User: How can a small helical binder grip a surface where clustered glutamates sit beside tyrosines and exposed backbone? The target is a NUDIX hydrolase from Campylobacterales.

Target: MEKIKAYGICLYKYNKNSTEVLLCKSVNSSDRWGFLKGVANSNETPEETAIREFYEESGITINSKYLEKFYLQKNDTKDIGIYMVNYNSISNIDIYFNNGILYPKYLSSENSEVRFFDIKKLPPIKKKQNTIAQDIIKYLSKL

Starting 80-residue minibinder: SVRAQLERVLAIAQGLEATVTKHPELVKPVTNANMEARQAYDGLYAKHGKDPRLAEIIDRTFKAIKKVRVLTRAIRKAQQ

Backbone model:
């Protein structure tokens, strides 16, 4: 069976008082949150997949020049790769959010909510993403 | 003018919808073009989004771009 490869973007918001990350909650899953990511098409690069999936799930277009550090969690059946993107790098990004919550009109049908969480007060994370989430949080804690 | 710029983005999105409907094999370039249209829209919205004289064209343009996003995602999902 072909290995599944999924890529996404962690949009993080850093300021002197807090660091926050954008997460999504699916309409049909448990109360666990995860990164905005999706399965690569056969002719897509990891960067193309991450940018496309982020756009499809949030309506936000990220220019590839703003992709930063890449985190990769590999296992036998699935790869999960996440590119970091700094919120402050994106022009006009504020128009998408109401107090850290993505306006509902931008949601894909698969997600009930997309919003920022303080890395010190994260919600329950999807179990398959725990390792990559911890790596990302460790990095963001050192900024 | 700002209205003319919004109407141009609207026309682009409507053309992208028509193109990918007729030619679903073009989903990748249409997706990329729609992402560019959204960036152009966002720039106009950031500066002019609260102008009540532009509310109708702003709403139409946004909805047209969103329709392409929903359609291209559905096409990609069907191909997986």

Expert: It has to replace surface water with suitable charges, packing and hydrogen bonds. Every structure and binding effect discussed here is a computational prediction, not a measurement.

User: The first step is R69F. Binder Arg69 lies against target Tyr55, Glu56 and Gly59, and hydrogen-bonds to the backbones of Glu56 and Tyr106. What happens?

Expert: The mutation is predicted to diminish binding sharply. No reliable pose emerges, though a rigid ring may fit poorly so near the target's backbone.

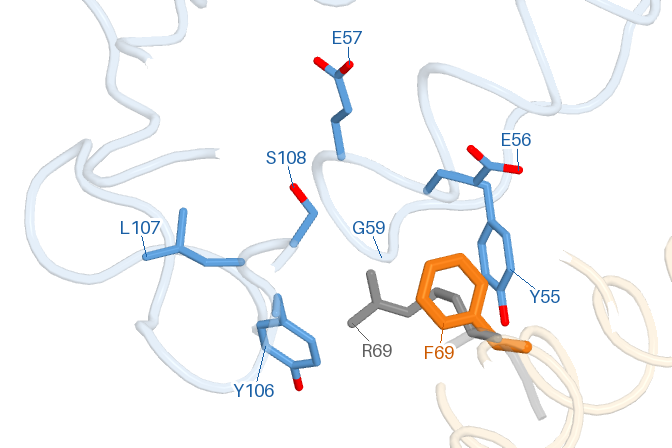
R69F near Tyr55, Glu56 and Tyr106, with the old side chain gray, the new one orange and target residues blue. The close-ups each come from a single predicted structure, whose polar contacts are dashed; only those that persist from model to model count as bonds in the text.

User: And D42Y, where the aspartate hydrogen-bonds to target Tyr96?

Expert: Predicted binding falls steeply. The binder cannot be placed with confidence, so crowding by the larger tyrosine is only a guess.

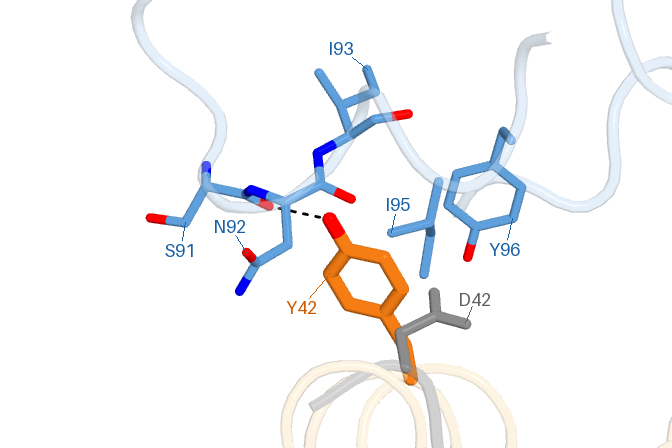
D42Y beside target Asn92, Ile95 and Tyr96.

User: What about F62L, R73Y and R76N together? Phe62 rests on target Lys105 and Tyr106. Arg73 forms salt bridges with target Glu53, Glu56, Glu57 and Glu110, and Arg76 with Glu56.

Expert: They are predicted to diminish binding greatly. Leu62 loses target Tyr106, while Tyr73 hydrogen-bonds to target Glu110, and Asn76 to target Asn41 and Glu56. Lost positive charge is a likely cause, but the mutations are not separated.

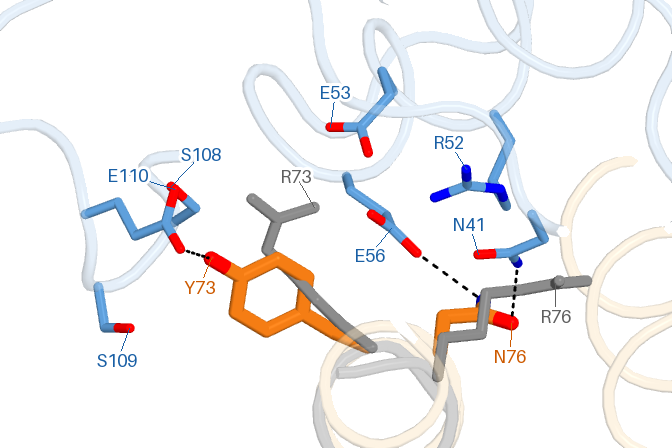
R73Y and R76N facing target Asn41, Glu56 and Glu110.

User: How does F62W fare, at the contact with target Lys105 and Tyr106?

Expert: A large loss of binding is predicted. There is no trustworthy pose to inspect; tryptophan may simply be too big.

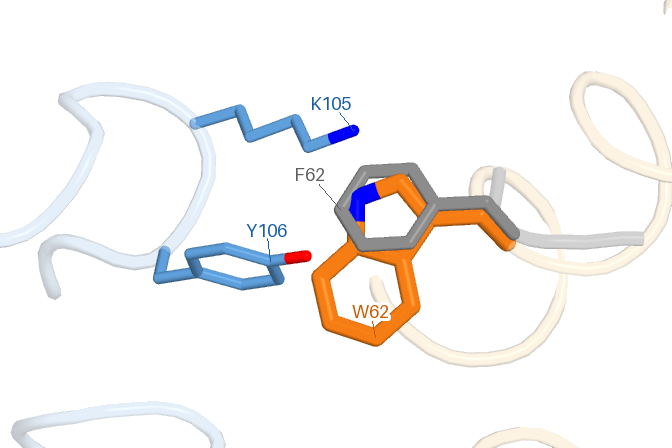
F62W next to target Lys105 and Tyr106.

User: What does R69V do, given that arginine's packing and backbone hydrogen bonds?

Expert: It leaves predicted binding about the same. Val69 still touches target Tyr55 and Glu56 without the hydrogen bonds, suggesting those bonds are dispensable. The starting design remains the current lead.

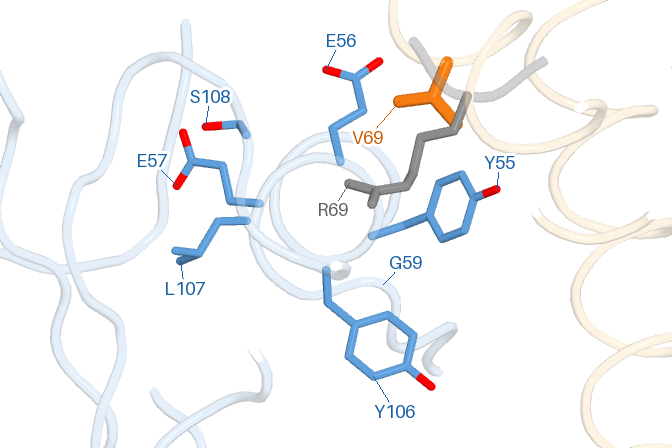
R69V with target Tyr55, Glu56 and Gly59.

User: And R73E, at the arginine bridging the target's glutamates?

Expert: This is predicted to diminish binding severely. Glu73 puts negative charge beside target Glu56 and Glu110, probably turning attraction into repulsion.

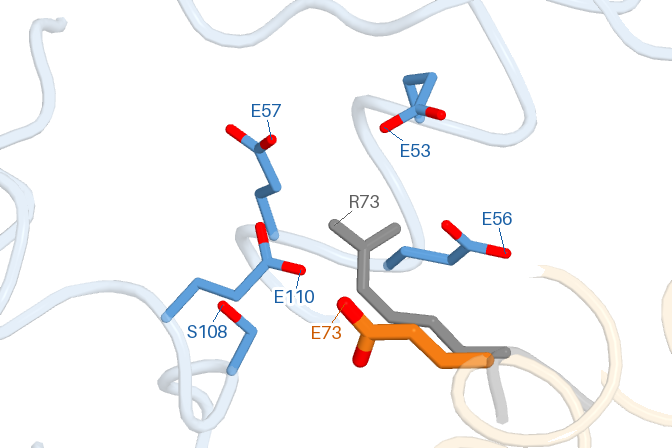
R73E among target Glu53, Glu56, Glu57 and Glu110.

User: Next is Y45K. The tyrosine leans on target Ile95.

Expert: Y45K is predicted to diminish binding. Lys45 gives up that nonpolar contact and sits near the similarly charged target Lys105; either could contribute.

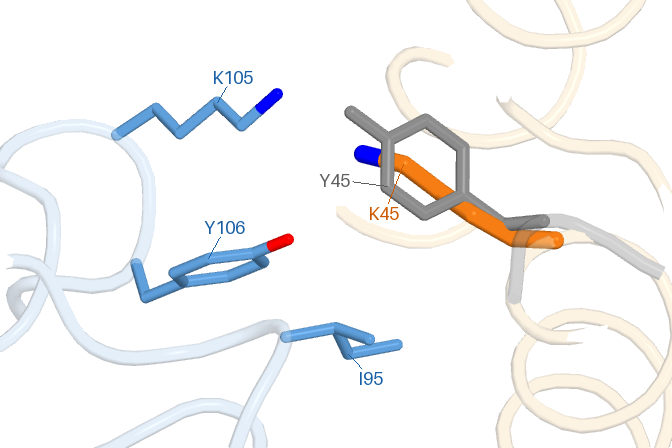
Y45K near target Ile95 and Lys105.

User: What of M35L? The methionine nestles against target Ile51, Tyr55 and Thr61.

Expert: Modelled binding drops substantially. Leu35 keeps target Tyr55 and Thr61 but misses Ile51, so methionine's longer, flexible chain may fit better.

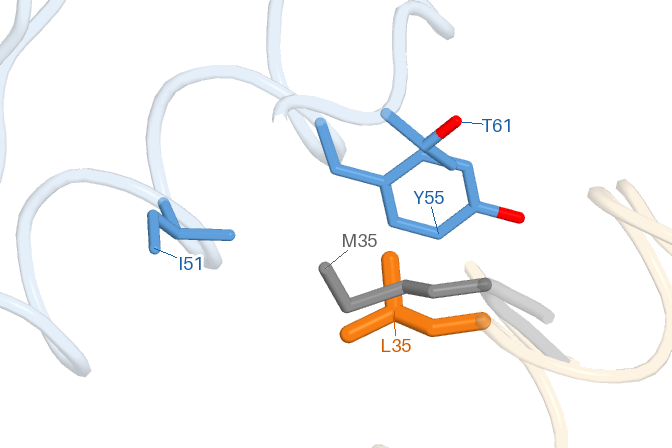
M35L against target Ile51, Tyr55 and Thr61.

User: And N32D, where the asparagine has no lasting contact with the target?

Expert: It is predicted to boost binding, and becomes the current lead. Asp32 makes no steady contact either. Binder Arg38 gains contact with target Thr61, and binder Arg69 a hydrogen bond to target Tyr55's backbone, while binder Lys28 loses its bond to target Asn43. These shifts do not clearly explain the gain.

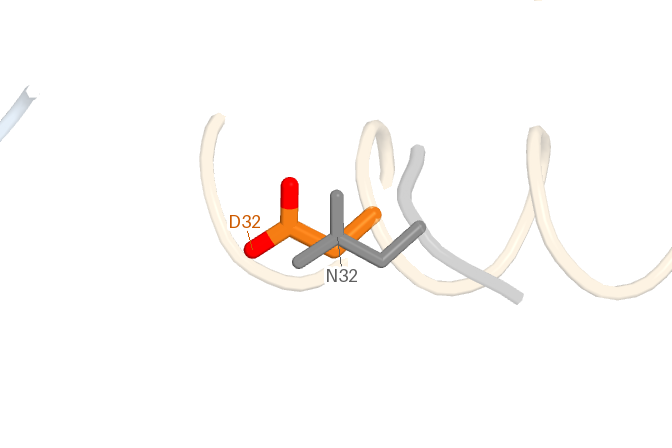
N32D, with no target residue close enough to be drawn.

User: What does F62H do to the ring resting on target Lys105 and Tyr106?

Expert: A boost in binding is predicted, so it joins N32D in the current lead. His62 keeps both partners, suggesting that a compact ring suffices. Binder Asp42 now presses against target Ile95 and Tyr96, and binder Met35 adds a backbone hydrogen bond to target Thr61, although binder Arg38 loses contacts.

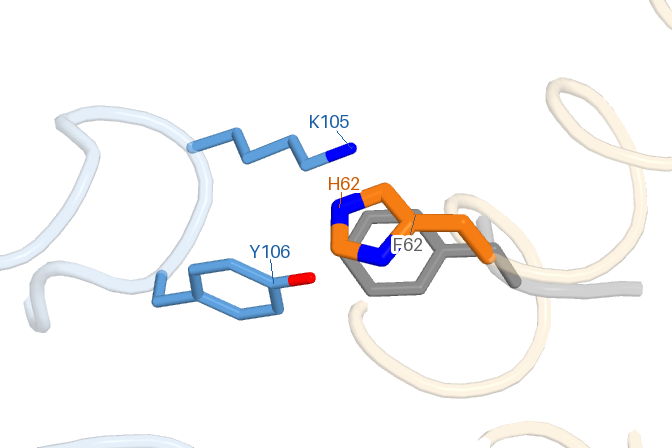
F62H alongside target Lys105 and Tyr106.

User: How about K28N? The lysine forms a salt bridge with target Glu48.

Expert: This step is predicted to diminish binding markedly. Asn28 hydrogen-bonds to target Asn41 instead, apparently a poor exchange for the charge pair.

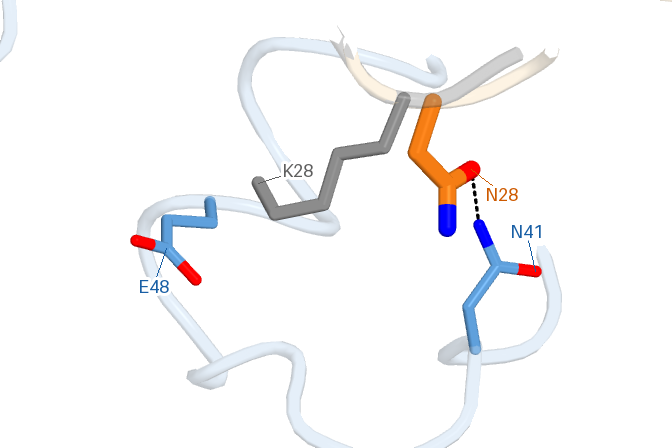
K28N near target Asn41 and Glu48.

User: And R69K? Arg69 now bonds to the backbones of target Tyr55, Glu56 and Tyr106, and still touches Gly59.

Expert: Predicted binding diminishes. Lys69 keeps the bonds to target Glu56 and Tyr106 but loses the Tyr55 bond and the Gly59 contact. Valine lacks those too, so they do not explain the result; lysine's concentrated charge may be costlier to bury.

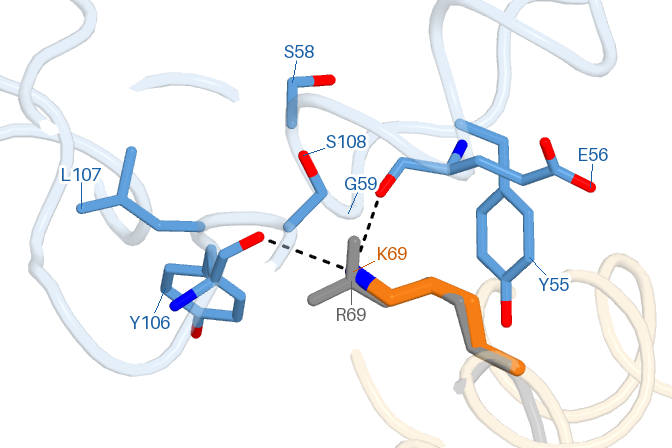
R69K beside target Tyr55, Glu56, Gly59 and Tyr106.

User: What follows from R38Q, H62F and I65L together? Arg38 lies on target Tyr55, which binder Ile65 only grazes, and His62 touches target Lys105 and Tyr106.

Expert: The combination is predicted to boost binding, and all three pass into the current lead. Gln38 just brushes target Gly59, Thr61 and Tyr96, Phe62 keeps histidine's partners, and Leu65 has no steady contact. Binder Thr31 and Met35 gain packing against target Tyr55 and Ile51, respectively. That may help, but no single mutation can take the credit.

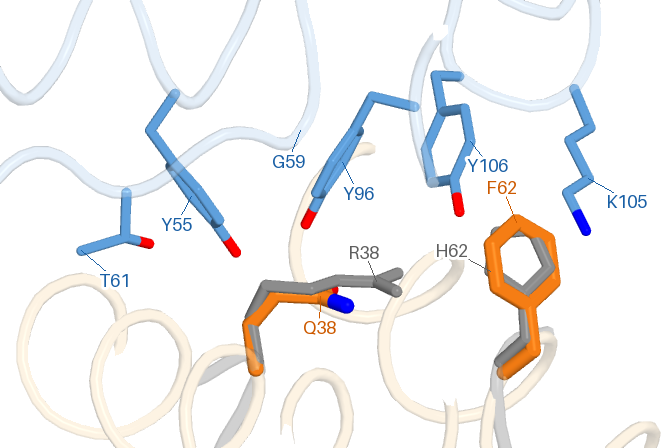
R38Q and H62F with target Tyr55, Thr61, Lys105 and Tyr106.

User: Consider D42Y, R73Y and R76N. Asp42 contacts target Ile95 and Tyr96, and both arginines pair with the target's glutamates.

Expert: Together they are predicted to diminish binding heavily. Tyr42 reaches target Tyr106, while Tyr73 and Asn76 offer hydrogen bonds in place of salt bridges. Both the bulk at binder position 42 and the lost charge are plausible causes.

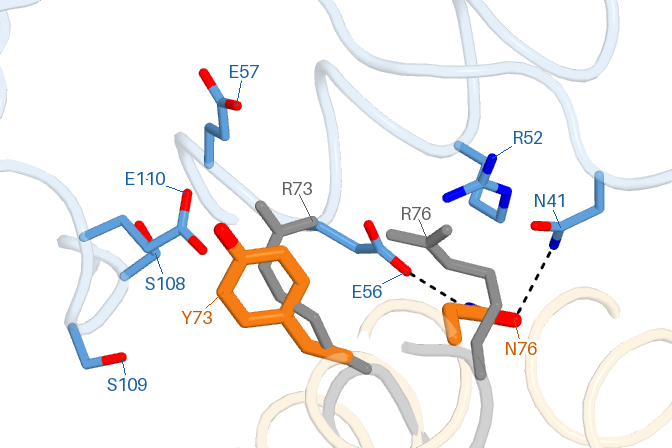
R73Y and R76N near target Asn41, Arg52, Glu56 and Glu110.

User: What about K66F? The lysine hydrogen-bonds to the backbone of target Lys105.

Expert: Predicted binding is essentially unchanged, and the current lead stays. Phe66 only skims target Lys105, Tyr106 and Leu107. Binder Lys77 gains a salt bridge to target Glu110 as binder Lys28 loses its own, perhaps balancing out.

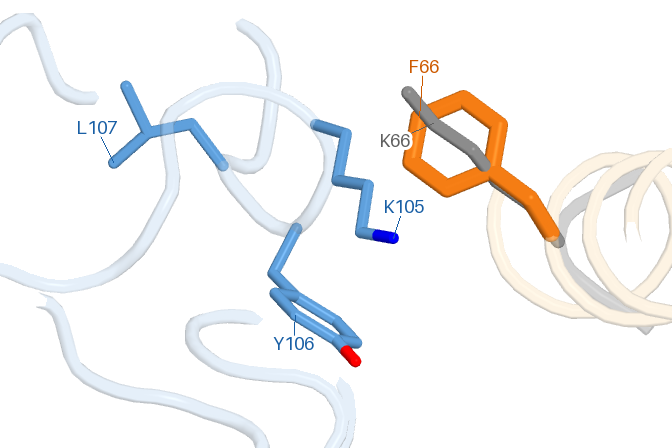
K66F by target Lys105, Tyr106 and Leu107.

User: And K66H, at that same backbone bond?

Expert: Little change in binding is predicted, and it is not kept. His66 lightly touches target Lys105 and Leu107, with a similar exchange of salt bridges elsewhere. The original hydrogen bond seems to matter little.

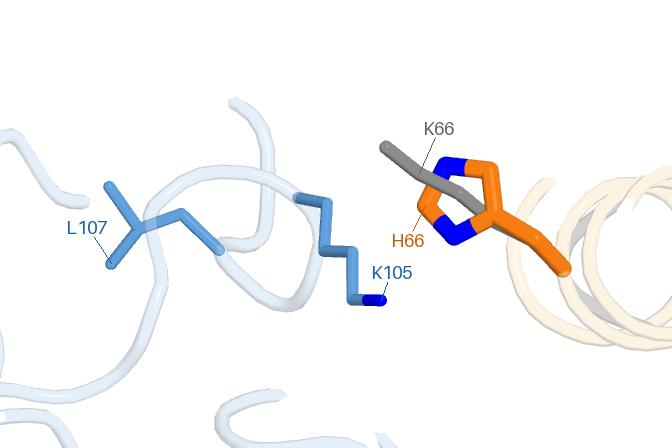
K66H by target Lys105 and Leu107.

User: How do Q39H, R69Q and R76K fare? Gln39 touches target Thr61, Arg69 bonds to the target's backbone, and Arg76 pairs with target Glu53 and Glu56.

Expert: The set is predicted to diminish binding. His39 scarcely reaches target Thr61, and Gln69 bonds to the backbones of target Tyr55 and Glu56 but loses Tyr106. Lys76 loses the salt bridges while staying near target Arg52, which may hurt, though its share cannot be isolated.

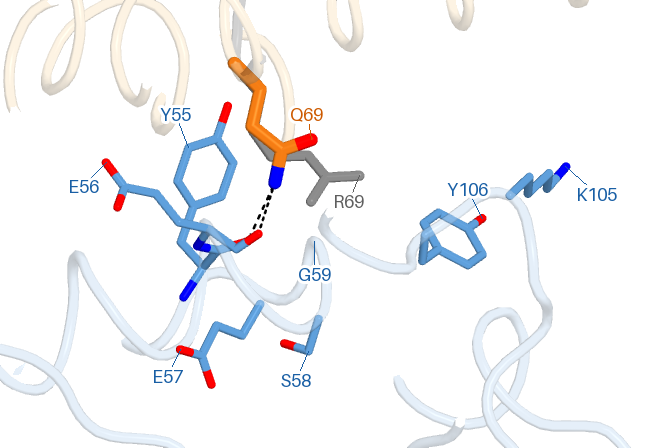
R69Q with target Tyr55, Glu56 and Tyr106.

User: Which design comes out best overall?

Expert: The one carrying N32D, R38Q and I65L, with Phe62 restored. It is predicted to bind far better than the start, and its interface is modelled with confidence.

Final sequence: SVRAQLERVLAIAQGLEATVTKHPELVKPVTDANMEAQQAYDGLYAKHGKDPRLAEIIDRTFKALKKVRVLTRAIRKAQQ

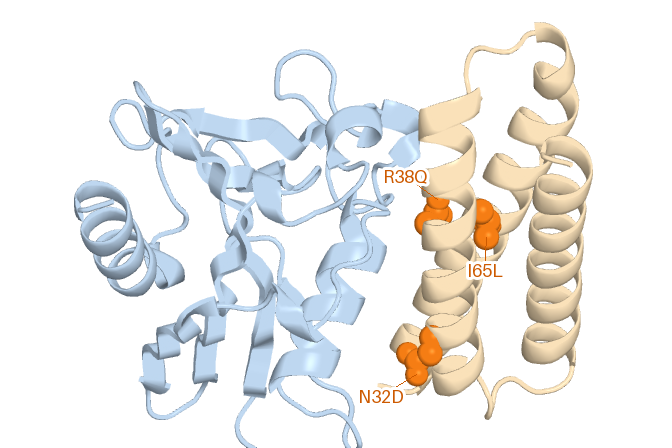
The final complex, with the target pale blue, the binder pale orange and side chains that differ from the start as orange spheres.

User: What does this target want from a binder?

Expert: The predictions favor positive charge facing its glutamates: binder Arg73, probably supported by Arg76, at the cluster around target Glu56, and binder Lys28 at target Glu48. For packing, they favor a flexible Met35 against target Ile51, Tyr55 and Thr61, a small Asp42 at target Tyr96, Tyr45 on target Ile95, and phenylalanine or histidine at binder position 62. They also favor the binder's Asp32, and Gln38 with Leu65 and Phe62 as a set, though the new residues at 32, 38 and 65 hardly contact the target.

On the binder, position 66 is tolerant, and position 69 accepts arginine or valine. The predictions argue against phenylalanine or lysine at 69, tyrosine at 42, tryptophan at 62, leucine at 35, asparagine at 28, lysine at 45 and negative charge at 73.